Q: The target is a DUF3572 domain-containing protein from Alphaproteobacteria.

Target sequence: MNNHQAENIAIAALQYIAAHETYFDHFLASSGMEAEQIKHAITTVDFQISILDFICLDESLLLSFCQTAEIEPAEPYKAFQYLSYHN

Starting nanobody, numbered sequentially along the chain: QVQLQESGGGSVQAGGSLTLSCAASGYPLSLANPGWFRQAPGKENEGVAAILRGGGLTTYADSVKGRFTISRDNAKDTVYLRMNSLKPEDTAIYYCASVLRDPSTGKYYTYWGQGTQVTVSS

Predicted complex (target, then binder):
């Protein structure tokens, strides 16, 4: 795992969540963010960590994302750990 | 306020077992994502095992899969690392770490314990 891989997984997770309005609304509510903040936040490490945290806590969401992205279910959590410890 | 304290380190012969504990204080462990790391002499810090809050999702380094088990007891605010089939290459200082979100700023912080030495002799 490296920074580029972890960032790519975080961006893909955001794209997946944003395509599903209910998850997107829930993410915004749980993070305390507003939708207009997203485009400025996407490149920040704290935002990338927050999206990976959110997706990993919902097992159904995690598994459906990983199936769609064709990655192993452990990869989003590895990305979360990588960004947290290199932040 | 946030503190992590490791215990359970020591010396064992190859093939032996050891269980590390990490006591968390200053925050509820149920809100955190704890993990174990190790640093062997002359090597960089290596992630060993981690466990996600809420769902119990775990991940392991390839070098320890099948031998090490991470677990947590939220009622005791304690994280464990059960280490079986120990090898000399497992010799390292083992650190407990925890990732916690500050709700007021949204920032994530990683807190580290002081480390506990594990020595595996052949």
């Amino acid at each position: 795992m490296n920074n580029h891989q972890a960032e790519n997984i975080a961006i893909a997770a955001l794209q997946y969540i944003a395509a599903h309005e209910t998850y997107f609304d829930h993410f915004l509510a749980s993070s305390g963010m507003e939708a207009e903040q997203i485009k400025h936040a996407i490149t920040t490490v704290d935002f990338q960590i927050s999206i990976l945290d959110f997706i990993c806590l919902d097992e159904s969401l995690l598994l459906s994302f990983c199936q769609t992205a064709e990655i192993e279910p452990a990869e989003p959590y590895k990305a979360f750990q990588y960004l947290s410890y290199h932040n | 306020q946030v503190q992590l304290q490791e215990s359970g380190g020591g010396s064992v012969q190859a093939g032996g077992s050891l269980t590390l504990s990490c006591a968390a204080s200053g925050y509820p462990l149920s809100l955190a994502n704890p993990g174990w790391f190790r640093q062997a002499p002359g090597k960089e810090n290596e992630g060993v095992a981690a466990i996600l809050r809420g769902g119990g999702l775990t991940t392991y380094a390839d070098s320890v899969k099948g031998r090490f088990t991470i677990s947590r007891d939220n009622a005791k605010d304690t994280v464990y690392l059960r280490m079986n089939s120990l090898k000399p290459e497992d010799t390292a200082i083992y650190y407990c770490a925890s990732v916690l979100r500050d709700p007021s700023t949204g920032k994530y912080y990683t807190y580290w314990g002081q480390g506990t030495q594990v020595t595996v002799s052949s």

A: All structures and outcomes here come from computation, with no measured affinities behind them.

Q: What does T to V at position 110 of the binder's CDR3 do?

A: It is predicted to boost binding. Valine gives up threonine's hydrogen bond to the target's S84 backbone but still rests against target Y85, which may suit a nonpolar neighbor. Binder T59 also gains a hydrogen bond to target Q81. This mutant becomes the reference, the design that further substitutions build on.

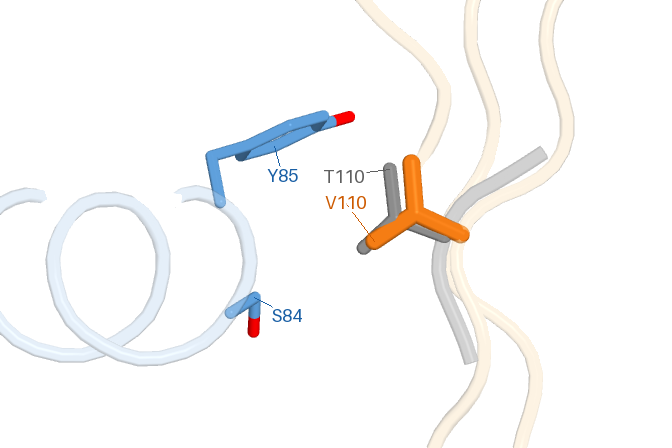
T to V at binder position 110 beside target S84 and Y85, with the old side chain gray, the new one orange and target residues blue. Dashes in these pictures mark polar contacts in a single prediction; the text follows the consensus of the predictions, so the two can differ.

Q: And G to Y at position 106, also in CDR3?

A: The predicted effect is negative. Glycine has no steady partner, while tyrosine reaches target S31 and G32. However, binder L57 loses contact with target Y77 and the T59 hydrogen bond disappears, suggesting that the ring shifts the binder's fit.

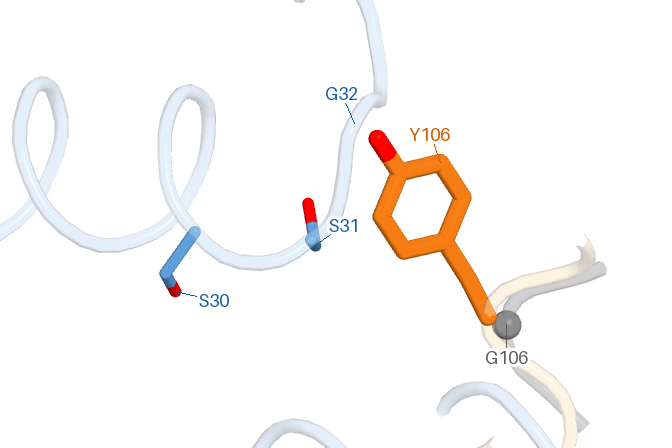
G to Y at binder position 106, with target S30, S31 and G32.

Q: How does T to I at position 59, in CDR2, fare?

A: It is predicted to diminish binding sharply. Threonine lies against target Y77 and hydrogen-bonds to target Q81, a bond isoleucine's side chain cannot make. That loss may be why the mutant has no reliable placement.

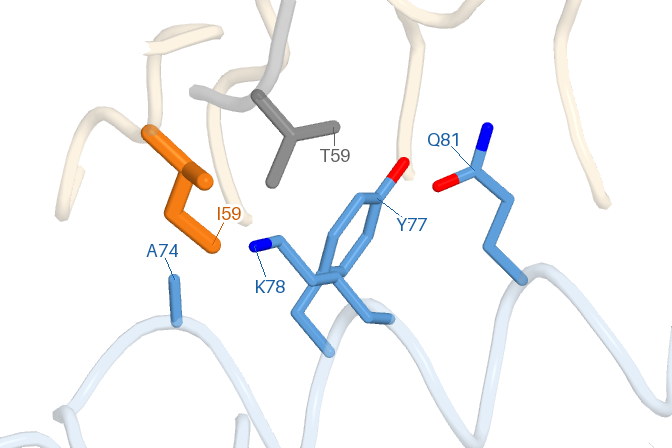
T to I at binder position 59, near target Y77, K78 and Q81.

Q: What about K to W at position 107, in CDR3?

A: This is predicted to be strongly deleterious. Lysine sits against the target's acidic D46, where a bulky, uncharged ring is plausibly a poor match. The mutant's binding geometry is uncertain.

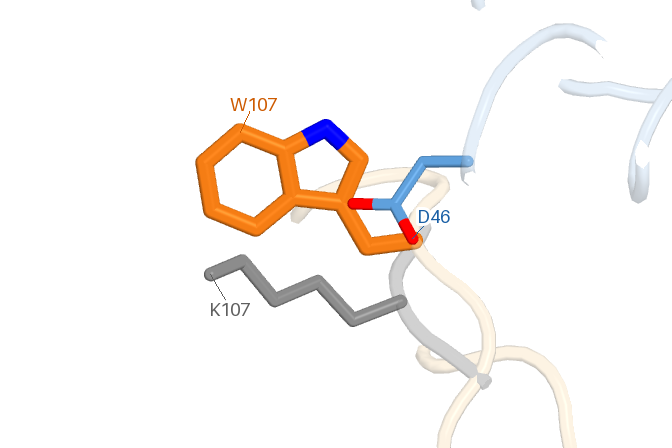
K to W at binder position 107, with target D46.

Q: And R to Q at position 101 of that loop?

A: The predicted effect is negative, and the complex cannot be modelled with confidence. Arginine only grazes target S30 and S31, so its contacts offer little explanation.

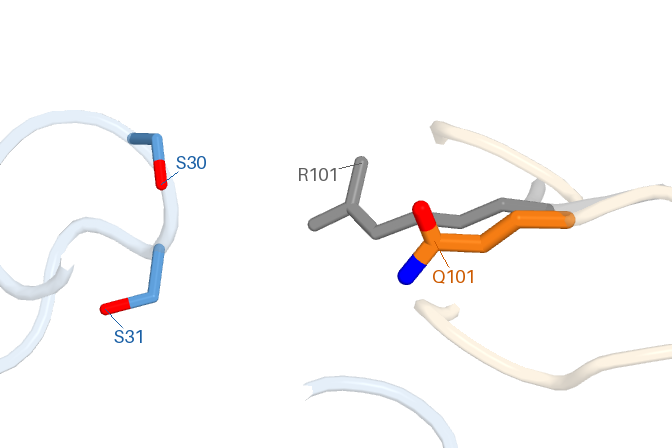
R to Q at binder position 101, with target S30 and S31.

Q: What follows from S to V at position 98, in CDR3?

A: It is predicted to diminish binding. Serine just brushes target Y85, and the valine mutant finds no dependable fit. An effect on the loop's shape is possible, but the contacts do not settle it.

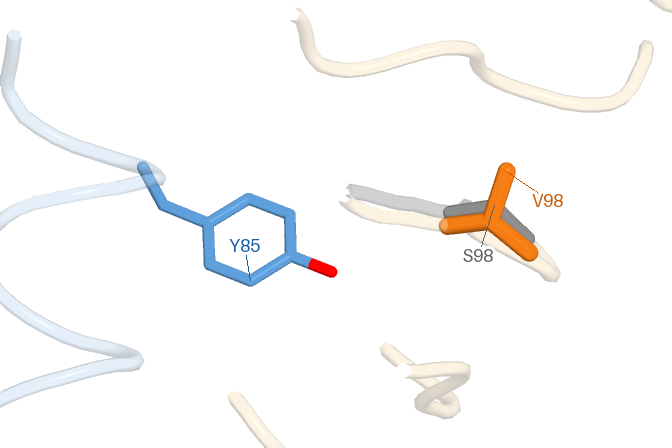
S to V at binder position 98, with target Y85.

Q: How about R to L at position 53, in CDR2?

A: The predicted effect is strongly negative. Arginine forms a salt bridge with target D53 and leans on target L57. Leucine cannot supply the charge, which probably contributes to the mutant's lack of a credible docking position.

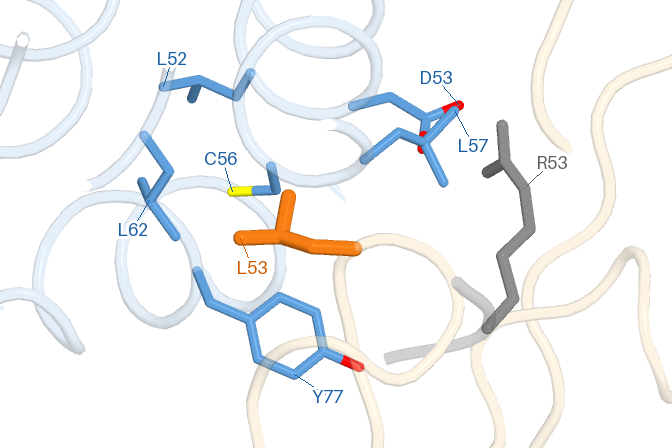
R to L at binder position 53, laid onto the reference's pose, with target D53, C56 and L57.

Q: What does N to I at position 33, in CDR1, do?

A: It is predicted to be highly deleterious. Asparagine contacts target F80, while the isoleucine mutant cannot be placed reliably. Despite that aromatic neighbor, a branched hydrocarbon seems unsuitable, perhaps because the target's charged D53 is also close.

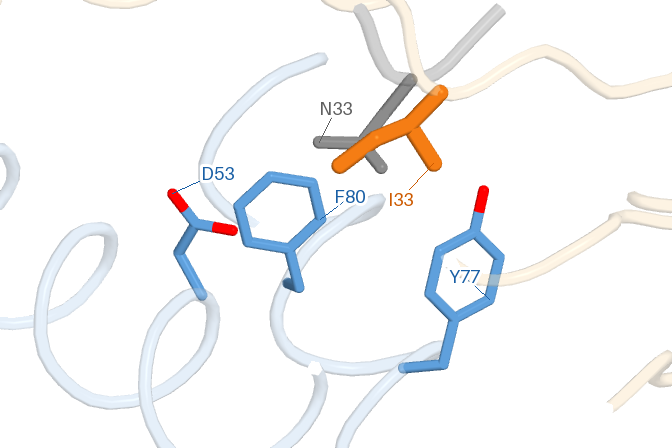
N to I at binder position 33, with target D53, Y77 and F80.

Q: And N to H at position 33?

A: That substitution is predicted to boost binding. Histidine retains the contact with target F80 and adds a hydrogen bond to target D53, so a polar ring appears to satisfy both neighbors. The reference now carries H33 as well as V110.

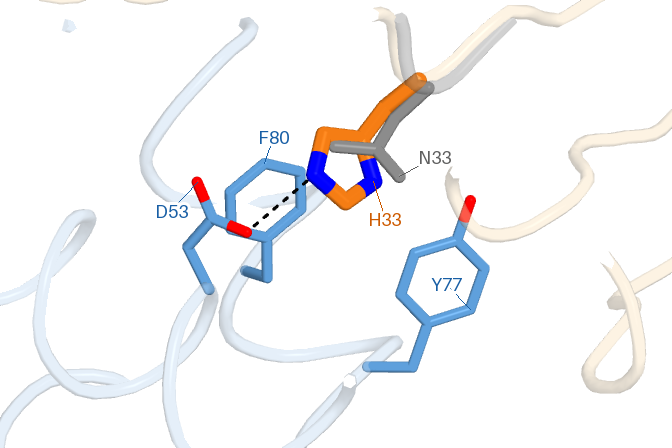
N to H at binder position 33, with target D53, Y77 and F80.

Q: What happens with Y to F at position 108, in CDR3?

A: It is predicted to diminish binding greatly. Tyrosine lies against target I49, S50, D53 and F80, hydrogen-bonds to D53, and bonds through its backbone to target D46. Removing only the hydroxyl leaves no trustworthy complex, which points to the D53 bond as important.

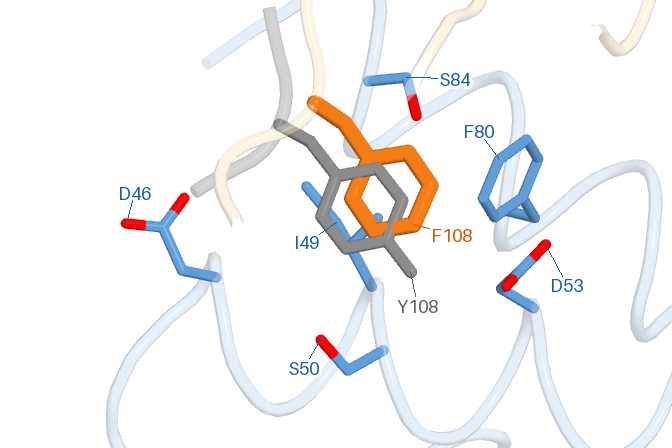
Y to F at binder position 108, among target D46, I49, S50, D53 and F80.

Q: And Y to S there?

A: The predicted effect is strongly negative, with the binder's placement unresolved. Serine has a hydroxyl, but is probably too short to reach target D53 or cover target I49 and F80 as tyrosine does.

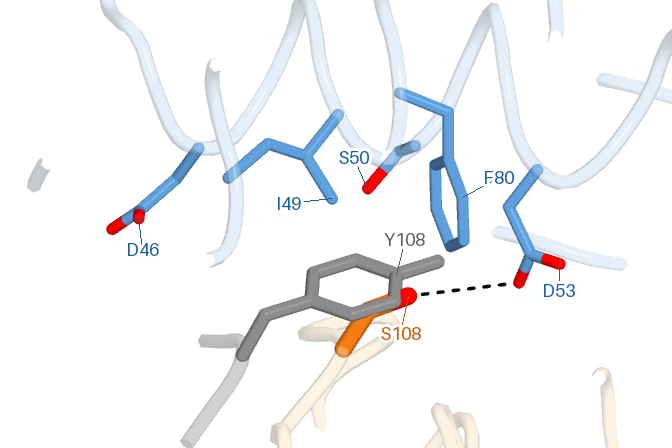
Y to S at binder position 108, among target D46, I49, S50, D53 and F80.

Q: What about A to Q at position 97, at the base of CDR3?

A: It is predicted to be very deleterious. Alanine fits against target Y85, as do binder framework residues F37 and W112. The longer, polar glutamine may crowd that cluster, and no convincing bound arrangement emerges.

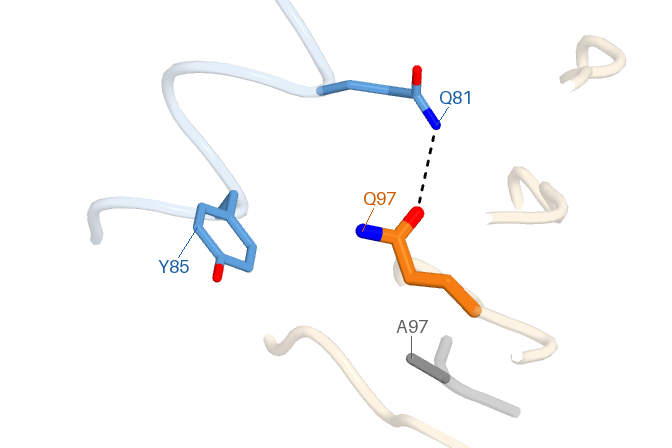
A to Q at binder position 97, with target Q81 and Y85.

Q: How does R to A at position 53 compare?

A: It is predicted to diminish binding. The salt bridge to target D53 goes, and alanine only skims target C56 and L57. Binder H33 picks up contact with target L57, but binder L52 loses it, and binder K107 and Y108 both let go of target D46. Arginine therefore seems to steady the wider interface.

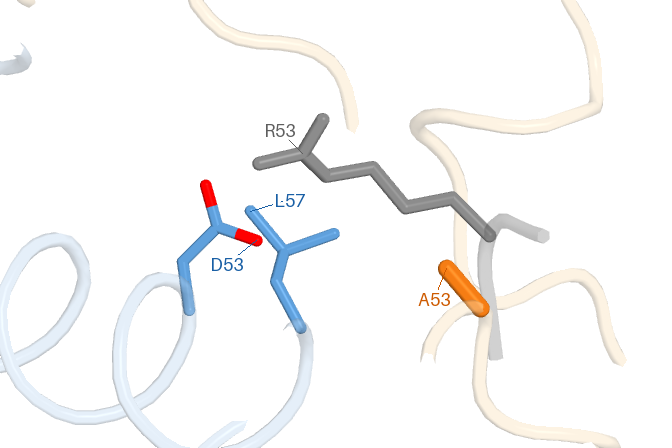
R to A at binder position 53, with target D53 and L57.

Q: And Y to L at position 108?

A: The predicted effect is strongly negative, and the mutant has no well-defined fit. Leucine offers nonpolar bulk but cannot hydrogen-bond to target D53. With phenylalanine and serine, this suggests that the site needs ring and hydroxyl together.

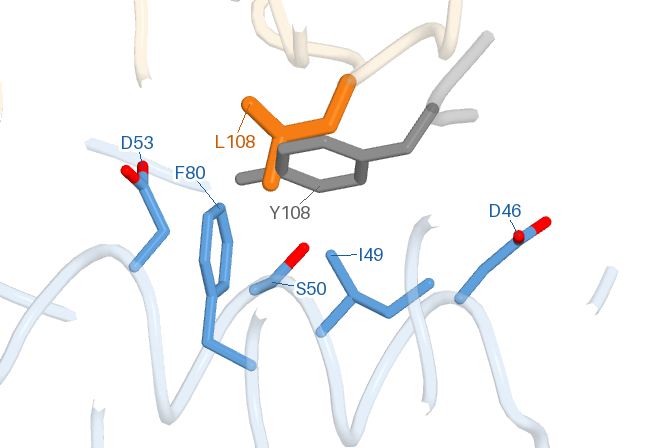
Y to L at binder position 108, among target D46, I49, S50, D53 and F80.

Q: What does V to T at position 99, in CDR3, do?

A: It is predicted to diminish binding severely. Valine nestles against target F80, S84 and Y85. Threonine is similar in shape but may bury a hydroxyl among those rings, and its complex is too uncertain to interpret.

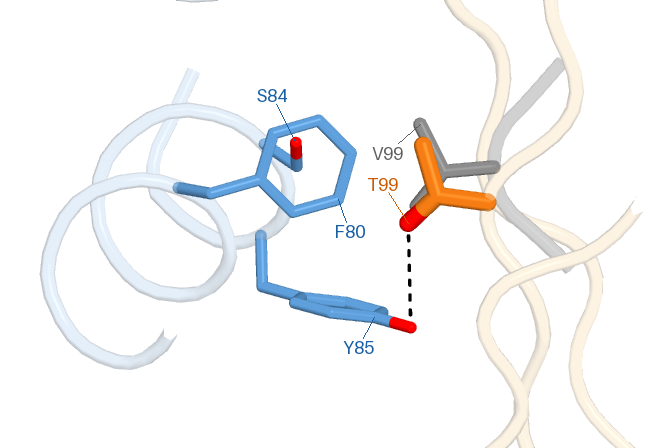
V to T at binder position 99, with target F80, S84 and Y85.

Q: How about S to R at position 98?

A: This is predicted to be strongly deleterious, leaving no reliable binding mode. Serine's faint contact with target Y85 does not explain it, though both valine and arginine are larger, so space may be limited.

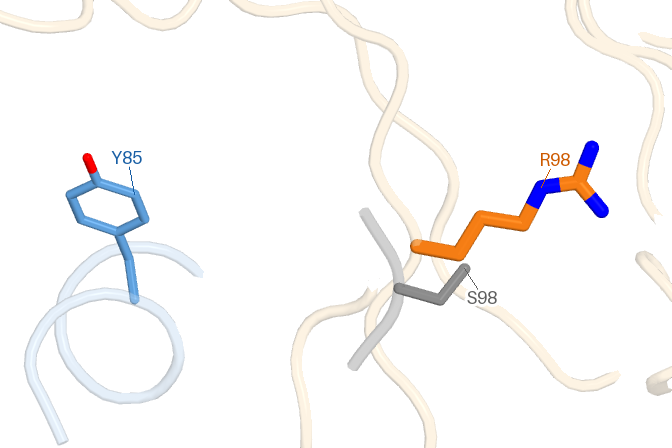
S to R at binder position 98, with target Y85.

Q: And R to H at position 53?

A: The predicted effect is negative. Histidine still touches target L57 but makes no salt bridge with target D53, and binder Y108 loses its backbone bond to target D46. Like leucine and alanine, it apparently cannot replace a long, positively charged side chain.

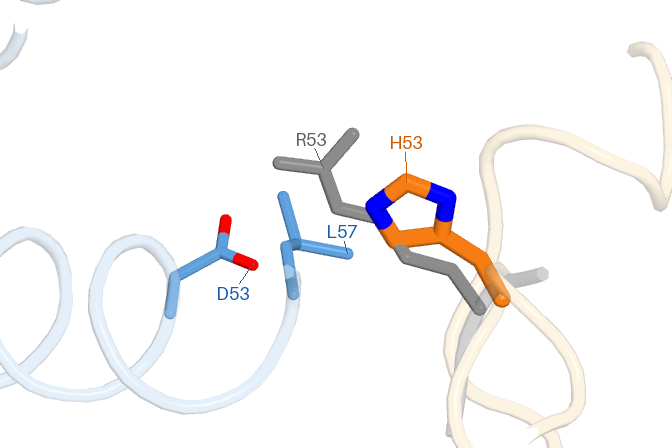
R to H at binder position 53, with target D53 and L57.

Q: What about L to N at position 52, in CDR2?

A: It is predicted to boost binding substantially. Leucine contacts target C56, L57 and Y77. Asparagine keeps the Y77 contact and the backbone hydrogen bond to it, but trades the other packing for a hydrogen bond to the target's C56 backbone. That bond plausibly outweighs the losses, which include binder A50's contact with Y77. This mutant becomes the reference.

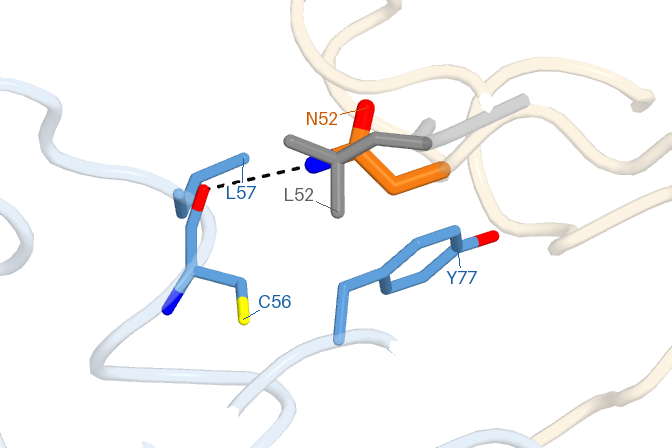
L to N at binder position 52, with target C56, L57 and Y77.

Q: And V to Y at position 99?

A: The predicted effect is strongly negative, with no dependable model of the complex. Tyrosine is probably too large for valine's space among target F80, S84 and Y85. Taken with threonine, it suggests a need for something both compact and nonpolar.

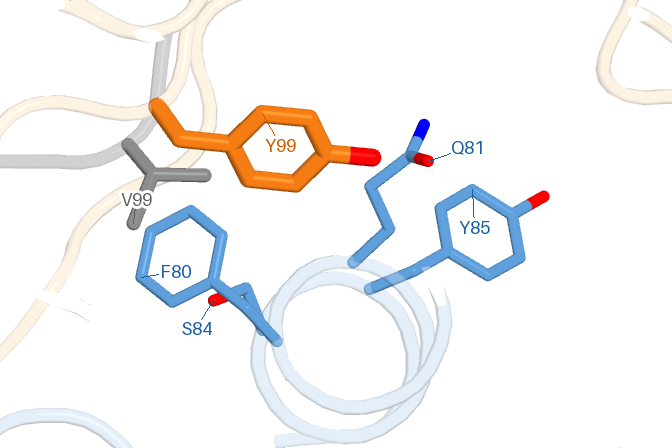
V to Y at binder position 99, with target F80, Q81, S84 and Y85.

Q: Which design is best overall?

A: The one combining T to V at position 110, N to H at position 33 and L to N at position 52. It is predicted to bind far better than the starting nanobody, and its interface is modelled with confidence.

Its sequence is: QVQLQESGGGSVQAGGSLTLSCAASGYPLSLAHPGWFRQAPGKENEGVAAINRGGGLTTYADSVKGRFTISRDNAKDTVYLRMNSLKPEDTAIYYCASVLRDPSTGKYYVYWGQGTQVTVSS

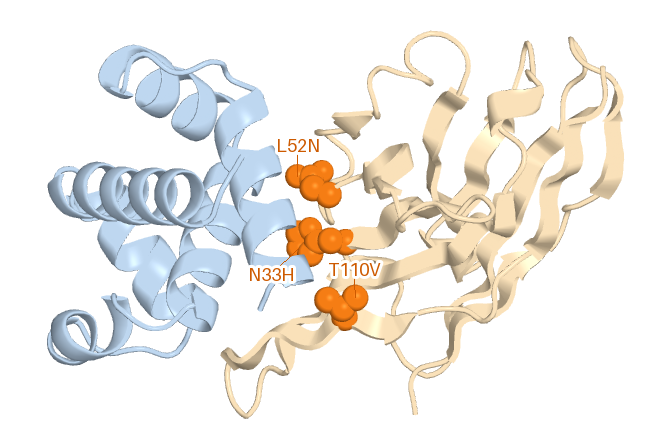
The whole final complex, with the target pale blue, the binder pale orange and side chains that differ from the start as orange spheres.

Q: What does this target want from a binder?

A: On this mostly helical surface, the predictions favor surrounding target D53 with polar partners: a salt bridge from binder R53 and hydrogen bonds from binder H33 and Y108, whose rings also cover neighboring nonpolar residues. Around target Y77, they favor small hydrogen-bonding side chains, with binder N52 reaching the target's C56 backbone and binder T59 reaching target Q81. Target Y85 is best served by the binder's compact, nonpolar A97, V99 and V110, alongside framework F37 and W112.

The predictions also favor keeping binder K107 by target D46 and binder R101 by target S31. They argue against added bulk at binder positions 97, 98, 99 and 106, a hydroxyl at 99, and purely hydrocarbon side chains at 33, 53, 59 and 108.